# Reading a nanobody interface edit by edit: RNA-binding protein from Eubacteriales

The target is an RNA-binding protein from Eubacteriales; the sequence may be one domain of it.

Target: MASVQPYEIVLSLAGHDKGNLFCVIGAEGDFLLLADGKERKLDAPKRKRMKHVRGVGTSAHPAIARLQRGEPVTDRALRQALAAFRVSDPDRRRQSSCRKKI

Starting binder, a nanobody: QVQLQESGGGLVQAGGSLRLSCAASGTTIRWYAMGWYRQAPGKQREWVAGISYEGDPYYADFVKGRFTISRDNAKNTVFLQMNSLKPEDTAVYYCNRGGAYDPDSKGPWGKGTQVTVSS

This is the structural model for those sequences.
């Protein structure tokens, strides 16, 4: 499993949220801080071990760009970014950034 | 556990300067954007400045070149240099992860550092 990059979109590989997409918004030791703006809001992110997620690509959506600039982002805007990522390319819903490595 | 500690606030006359610091522990800020926010009594918290992990700064329109955000990744610290301060800059100033802020969010926020600008 390749290392996960800041602000990358990741897929949960385990637990009750298996198959859900999240954005990486922080890290604490071996844990990533994950948000989707719905079940895990930006101010209460999920802590998940890196080994339990897989990087599936980066997003050019404006909300992700604002996260990278340290600008405020609403939970709704994050939900919109993840929704756009999921439908922008059917193959991207699975592993757009890792597609060429598999 | 991530801890962010703001310092450097105080009382200053209009036109004066202050330098705020945000020391992080329990995580490295090197790979993540950071931001400064402020809240005056009875007002909503508002974003002031952000800085990318590469060190590129971004500012709210009301800053108008008066403030400079910077980072020192070796010290795990973010700074806000505030010049040409105005009475309307009076607020408690907070730092946080960039984008870890929804205007309707209640946390997590530290105690902040008080900036008071007298006319």
């Amino acid at each position: 499993m390749a290392s996960v990059q800041p602000y990358e979109i990741v897929l949960s590989l385990a637990g009750h949220d298996k198959g859900n997409l999240f954005c990486v918004i922080g890290a604490e030791g071996d844990f990533l801080l994950l948000a989707d703006g719905k079940e895990r809001k930006l101010d209460a992110p999920k802590r998940k071990r890196m080994k339990h997620v897989r990087g599936v690509g980066t997003s050019a959506h404006p909300a992700i760009a604002r996260l990278q600039r340290g600008e405020p982002v609403t939970d709704r805007a994050l939900r919109q970014a993840l929704a756009a990522f999921r439908v922008s390319d059917p193959d991207r819903r699975r592993q757009s950034s890792c597609r060429k490595k598999i | 556990q991530v801890q962010l500690q703001e310092s450097g606030g105080g009382l200053v006359q209009a036109g004066g300067s202050l330098r705020l610091s945000c020391a992080a522990s329990g995580t490295t800020i090197r790979w993540y954007a950071m931001g400064w926010y402020r809240q005056a009594p009875g007002k909503q918290r508002e974003w002031v400045a952000g800085i990318s992990y590469e060190g590129d700064p971004y500012y709210a329109d009301f800053v108008k070149g008066r403030f400079t955000i910077s980072r020192d990744n070796a010290k795990n610290t973010v700074f806000l240099q505030m010049n040409s301060l105005k009475p309307e800059d009076t607020a408690v100033y907070y730092c946080n992860r960039g984008g870890a802020y929804d205007p309707d969010s209640k946390g997590p926020w530290g105690k902040g550092t008080q900036v008071t600008v007298s006319s």

Residues are numbered sequentially along each chain shown. Every structure and every effect on binding here is computed, read from a structure prediction model's scoring of the interface, and none is measured.

1. Any binding benefit from Ile29Val plus Tyr101Trp? Binder Ile29, in CDR1, has no steady contact with the target. Binder Tyr101, in CDR3, lies against target Pro72.
Prediction: None. Binding gets worse, and the baseline stays as it is. Val29 still finds no partner and Trp101 still lies against Pro72, while binder Tyr32 loses its packing on target Pro6 and Ala27. That loss may matter, but the pair of edits can't be separated here.

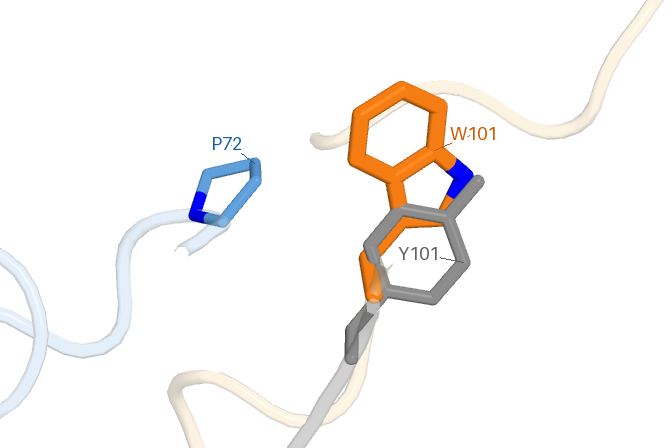
Close-up of Tyr101Trp beside target Pro72, with the old side chain in gray, the new one in orange and the target in blue. Here and below, any dashes link polar atoms that lie close in one sampled model; some don't hold up in repeat predictions, and the text doesn't count them.

2. True or false: Gly26Arg plus Ser52Leu strengthens binding to the target? Gly26, in the binder's CDR1, makes only slight contact with target Glu28. Ser52, in CDR2, just reaches target Gln68 and Arg69.
Prediction: False; binding gets far weaker, and the baseline is kept. The model no longer places the binder with confidence, so there are no new contacts to interpret. Both edits swap a small residue for a much larger one, and crowding is a plausible cause, though either could be responsible.

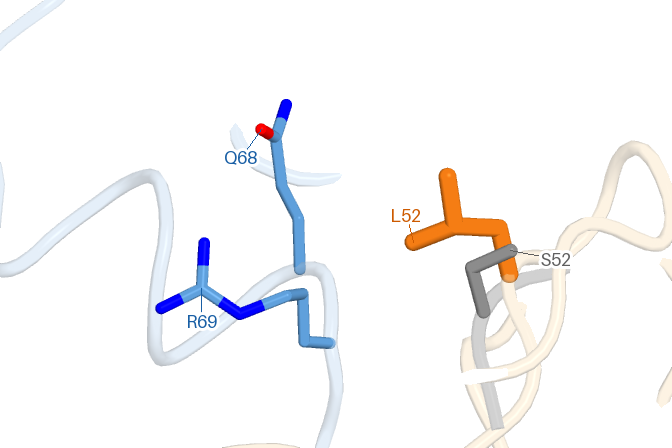
Close-up of Ser52Leu, with target Gln68 and Arg69 drawn.

3. Would Ile29Pro plus Tyr58Thr tighten or loosen the grip on the target? Ile29 is the CDR1 residue without a steady partner. Tyr58, in CDR2, packs on target Arg69.
Prediction: Tighten it. Binding improves, and both edits join the baseline. Pro29 now packs on target Glu28. Thr58 hydrogen-bonds to the backbone of Arg69 and touches both Arg69 and Glu71. Nearby, binder Arg30 pairs backbone to backbone with target Ala27. A small, polar side chain probably suits the spot at 58, but the two edits share the credit.

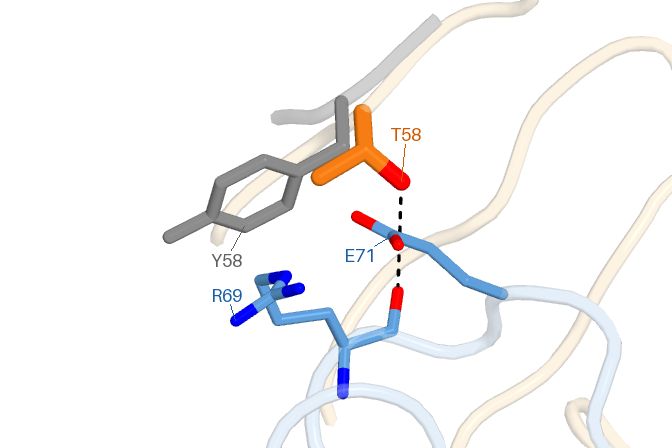
Close-up of Tyr58Thr, with target Arg69 and Glu71 drawn.

4. Any binding benefit from Ala33Trp plus Asp102Gln? Ala33, in CDR1, forms a hydrogen bond through its own backbone to target Tyr7. Asp102, in CDR3, sits near target Asp75, a residue of the same charge.
Prediction: None. It's a large liability, and the baseline stands. Trp33 packs broadly on Tyr7, Gln68, Arg69 and Gly70, and Gln102 reaches Thr74. Yet binder Trp47 loses its hydrogen bond to the Gly70 backbone, and binder Ile51 loses its backbone pairing with Arg69. The bulk of Trp33 may push these neighbors out of place.

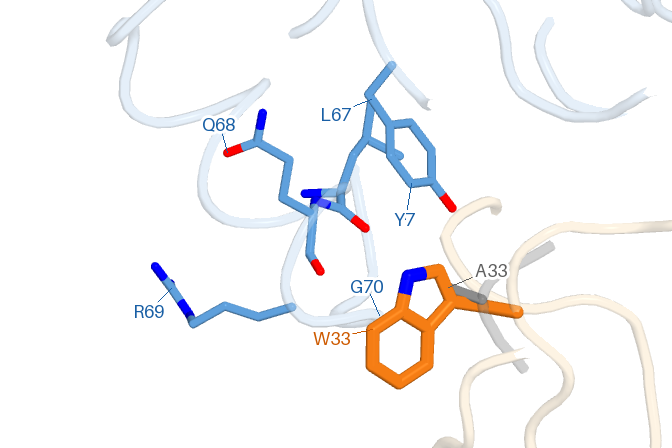
Close-up of Ala33Trp, with target Tyr7, Leu67, Gln68, Arg69 and Gly70 drawn.

5. True or false: Lys106Arg strengthens binding to the target? Lys106, in CDR3, only grazes target Asp43.
Prediction: False; binding is essentially unchanged, and the baseline stays. Arg106 grazes Asp43 in much the same way. Both side chains are long and positively charged, which likely explains the even result.

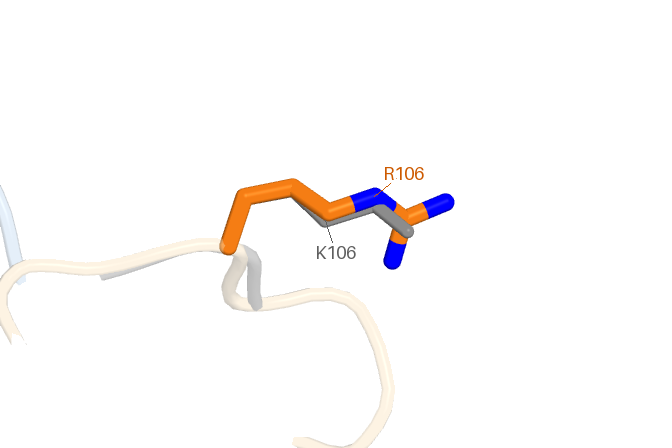
Close-up of Lys106Arg, where no target residue is close enough to be drawn.

6. Would Asp102Arg tighten or loosen the grip on the target? Asp102 still sits near the like-charged target Asp75.
Prediction: Neither, likely. The baseline doesn't change. Arg102 forms salt bridges with target Asp43 and Asp75, but it also comes near target Lys41, which shares its charge, and Thr58 loses its hydrogen bond to the Arg69 backbone. Gains and losses may simply cancel.

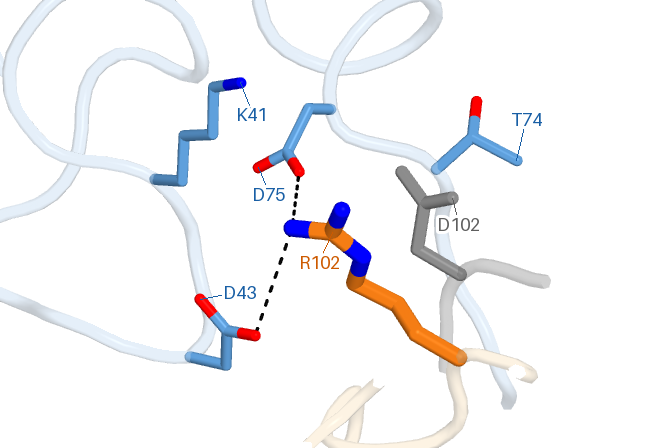
Close-up of Asp102Arg, with target Lys41, Asp43, Thr74 and Asp75 drawn.

7. Any binding benefit from Asp102Gly? This edit takes away the same acidic side chain near target Asp75 and puts nothing in its place.
Prediction: No benefit, no harm. The baseline holds. Gly102 makes only faint contact with Pro72. Thr58 trades its bond to the Arg69 backbone for one to Glu71, and the backbone of Lys106 bonds to Asp43. The original charge at 102 seems to matter little either way.

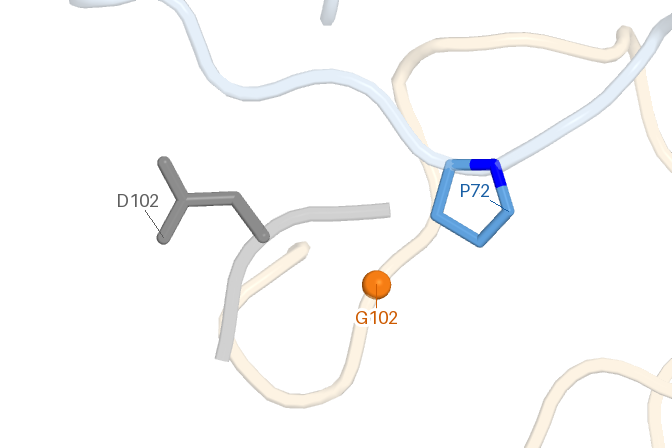
Close-up of Asp102Gly beside target Pro72, with the old binder laid onto the new pose.

8. True or false: Gly99Tyr strengthens binding to the target? Gly99, in CDR3, pairs backbone to backbone with target Glu71.
Prediction: False; binding gets weaker, and the baseline is kept. Tyr99 packs on target Ile25, Leu42 and Leu67, but the pairing with Glu71 is gone. A large side chain probably crowds a place where glycine fits closely.

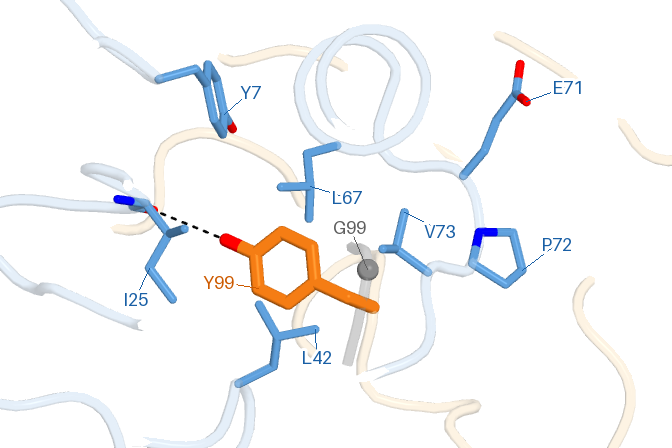
Close-up of Gly99Tyr, with target Tyr7, Ile25, Leu42, Leu67, Glu71, Pro72 and Val73 drawn.

9. Would Arg30Lys plus Gly99Asp tighten or loosen the grip on the target? Arg30, in CDR1, pairs through its backbone with target Ala27, and Gly99 pairs with Glu71 as before.
Prediction: Loosen it, by a wide margin. Neither edit is kept. Lys30 retains the pairing with Ala27, whereas Asp99 loses the one with Glu71 and ends up against Ile25, Leu42 and Leu67. A charged group is a poor match for those greasy side chains, which may add to the cost, though the edits are not tested apart.

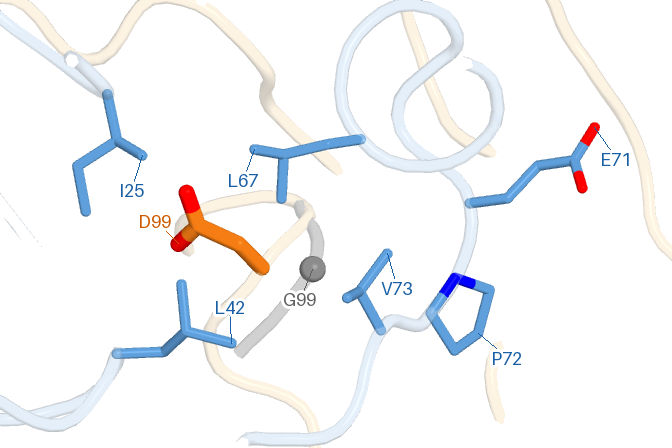
Close-up of Gly99Asp, with target Ile25, Leu42, Leu67, Glu71, Pro72 and Val73 drawn.

10. Any binding benefit from Tyr101Trp on its own? In the baseline, Tyr101 packs on target Pro72.
Prediction: No benefit, no harm. The baseline stays. Trp101 packs on Pro72 too, and one flat aromatic ring probably stands in for the other. The weaker result in step 1 therefore needn't come from this edit, although the baseline there was different.

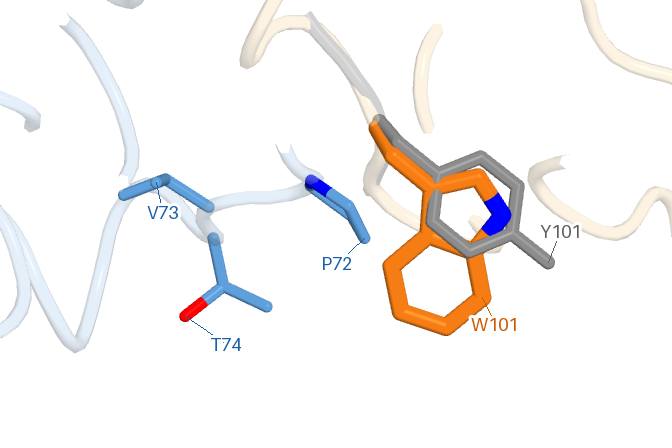
Close-up of Tyr101Trp, with target Pro72, Val73 and Thr74 drawn.

11. True or false: Gly50Trp strengthens binding to the target? Gly50, in CDR2, makes slight contact with target Arg69 and Gly70.
Prediction: False; binding gets weaker, and the edit is dropped. Trp50 hydrogen-bonds to the Gly70 backbone and packs on Gly70, Glu71 and Pro72. Binder Trp47 loses its own bond to Gly70 and its packing on Glu71 and Pro72. The newcomer seems to displace a good residue rather than add to it.

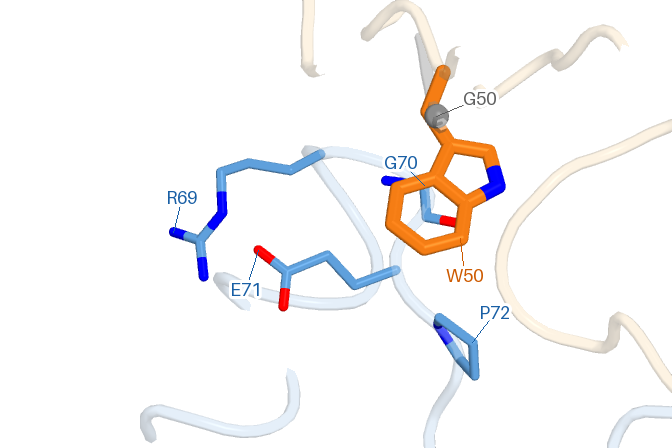
Close-up of Gly50Trp, with target Arg69, Gly70, Glu71 and Pro72 drawn.

12. Would Arg97Tyr tighten or loosen the grip on the target? Arg97, in CDR3, hydrogen-bonds to the backbone of target Leu42 and packs on Pro45.
Prediction: Loosen it. The baseline remains. Tyr97 finds no steady partner, and Thr58 loses its bond to the Arg69 backbone. The likely reason is that tyrosine doesn't replace what the longer, charged arginine supplies.

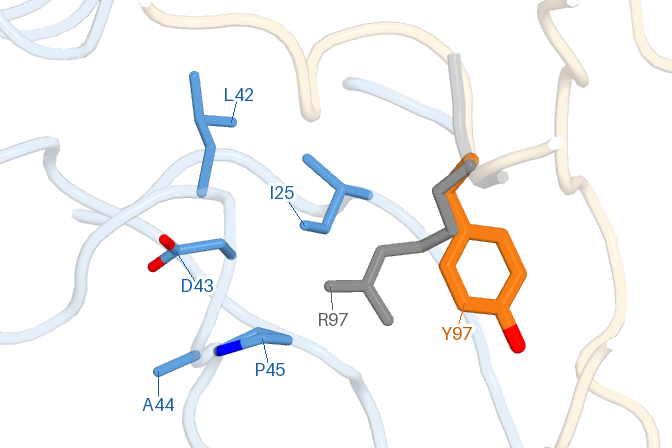
Close-up of Arg97Tyr, with target Ile25, Leu42, Asp43, Ala44 and Pro45 drawn.

13. Any binding benefit from Ala100Leu plus Lys106Arg? Ala100, in CDR3, lightly touches target Leu42, and Lys106 grazes Asp43.
Prediction: Yes, a benefit, and both edits join the baseline. Leu100 packs on Leu42 and Asp43, Tyr101 gains packing on Val73 and Thr74, and Arg106 has no steady contact. Since Lys106Arg alone changes little in step 5, the larger, greasier Leu100 is the likelier source, though it isn't tested alone.

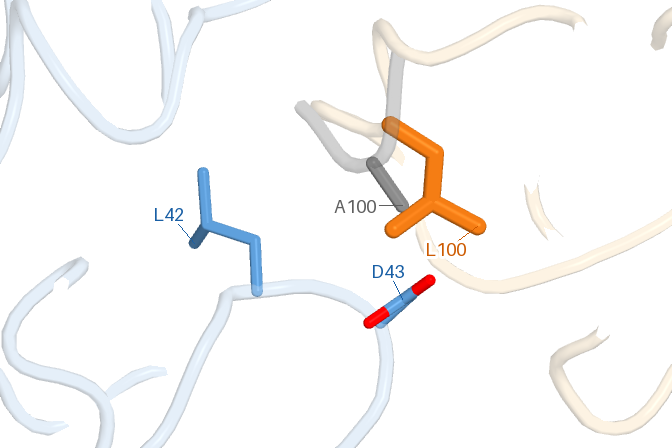
Close-up of Ala100Leu, with target Leu42 and Asp43 drawn.

14. True or false: Tyr32Ile plus Thr58Tyr strengthens binding to the target? Tyr32, in CDR1, packs on target Gly26, Glu28 and Leu33 and hydrogen-bonds to Glu28. Thr58 packs on Arg69 and Glu71 and hydrogen-bonds to Glu71.
Prediction: False; binding gets weaker, and the baseline stands. Ile32 keeps only Gly26, and Tyr58 keeps only Arg69. Both edits lose a hydrogen bond to an acidic residue, a likely shared cause.

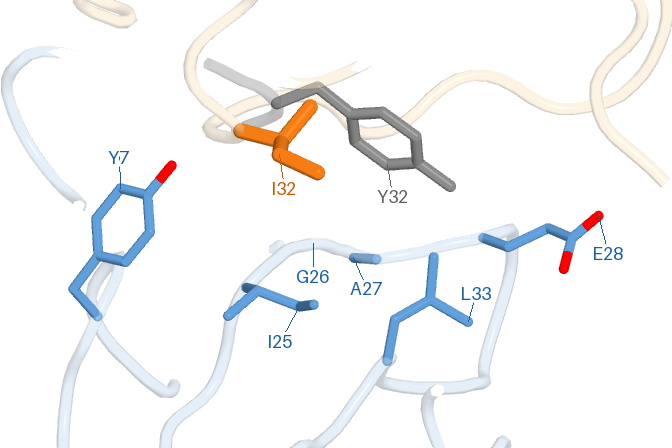
Close-up of Tyr32Ile, with target Tyr7, Ile25, Gly26, Ala27, Glu28 and Leu33 drawn.

15. Would Tyr53Ser plus Gly99Tyr tighten or loosen the grip on the target? Tyr53, in CDR2, makes slight contact with target Gln68. Gly99 now pairs backbone to backbone with Gly70 and Val73.
Prediction: Loosen it. The baseline is unchanged. Ser53 has no steady contact. Tyr99 packs on Ile25, Leu42, Leu67 and Val73 and even keeps the backbone pairing, so a lost pairing can't be the reason here. Crowding at 99 remains possible, and the contacts don't settle it.

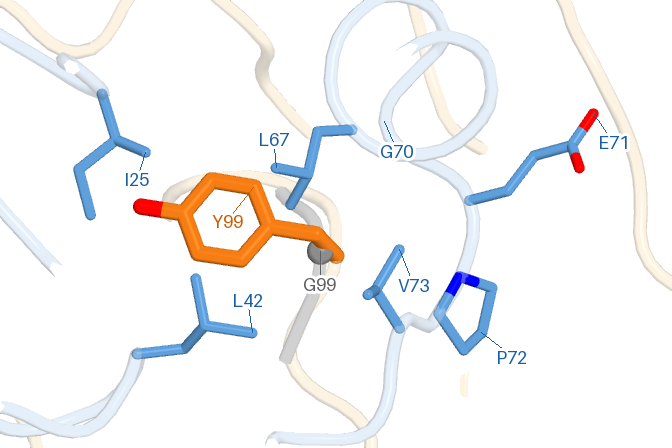
Close-up of Gly99Tyr, with target Ile25, Leu42, Leu67, Gly70, Glu71, Pro72 and Val73 drawn.

16. Any binding benefit from Thr28Ile? Thr28, in CDR1, lightly touches target Ala27, Glu28 and Gly29.
Prediction: Yes, a benefit, and the edit joins the baseline. Ile28 itself has no steady contact. Arg97 moves its packing from Pro45 to Ile25, and Tyr101 lets go of Val73. These shifts don't clearly explain the gain.

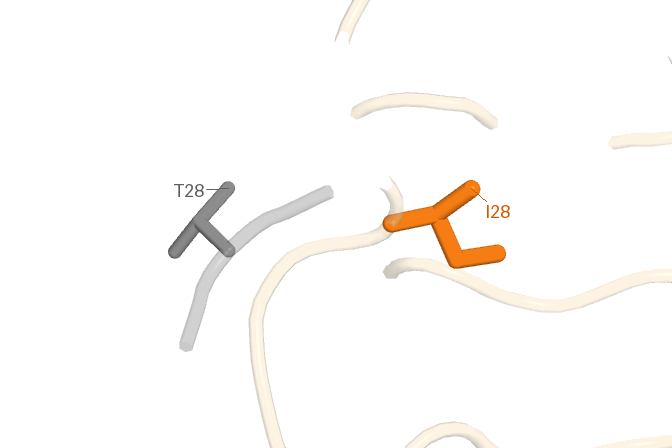
Close-up of Thr28Ile, with the old binder laid onto the new pose and no target residue close enough to be drawn.

The last baseline is the best design overall, predicted to bind far better than the start. It carries Thr28Ile, Ile29Pro, Tyr58Thr, Ala100Leu and Lys106Arg.

Final binder: QVQLQESGGGLVQAGGSLRLSCAASGTIPRWYAMGWYRQAPGKQREWVAGISYEGDPTYADFVKGRFTISRDNAKNTVFLQMNSLKPEDTAVYYCNRGGLYDPDSRGPWGKGTQVTVSS

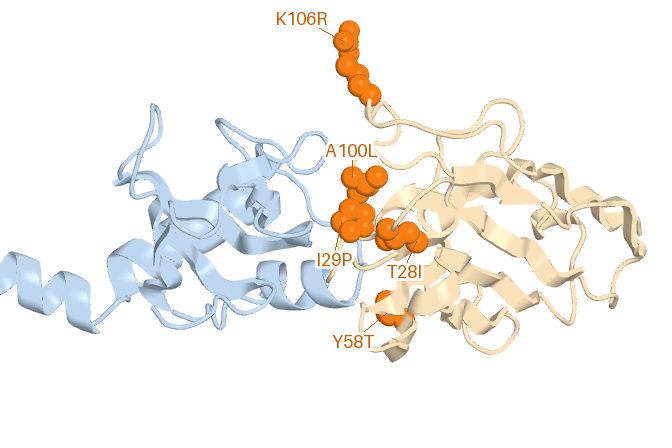
The whole final complex, with the target in pale blue, the binder in pale orange and the side chains that differ from the start as orange spheres.

What does this target want from a binder? The predictions favor a close fit against three stretches of the target: the strand around Gly26 to Glu28, the loop at Leu42 and Asp43, and the segment from Arg69 to Thr74.

In CDR1, they favor an aromatic, hydrogen-bonding Tyr32 and a small Ala33, though each was replaced only alongside another edit. Pro29 arrives in a winning pair, and Ile28 helps for reasons the contacts leave open. In CDR2, a small, polar Thr58 looks better than tyrosine, again only from paired edits. Gly50 is best left small, so that Trp47 can hold Gly70, Glu71 and Pro72.

In CDR3, position 97 wants arginine rather than tyrosine, and position 99 wants glycine: every larger side chain tried there comes with weaker predicted binding. Position 100 probably rewards a greasy leucine. Position 101 accepts either tyrosine or tryptophan against Pro72, position 102 tolerates arginine or glycine, and position 106 takes lysine or arginine.

The main thing to avoid is bulk where the binder already fits closely. New contacts, even many of them, don't guarantee a better prediction when they disturb established ones.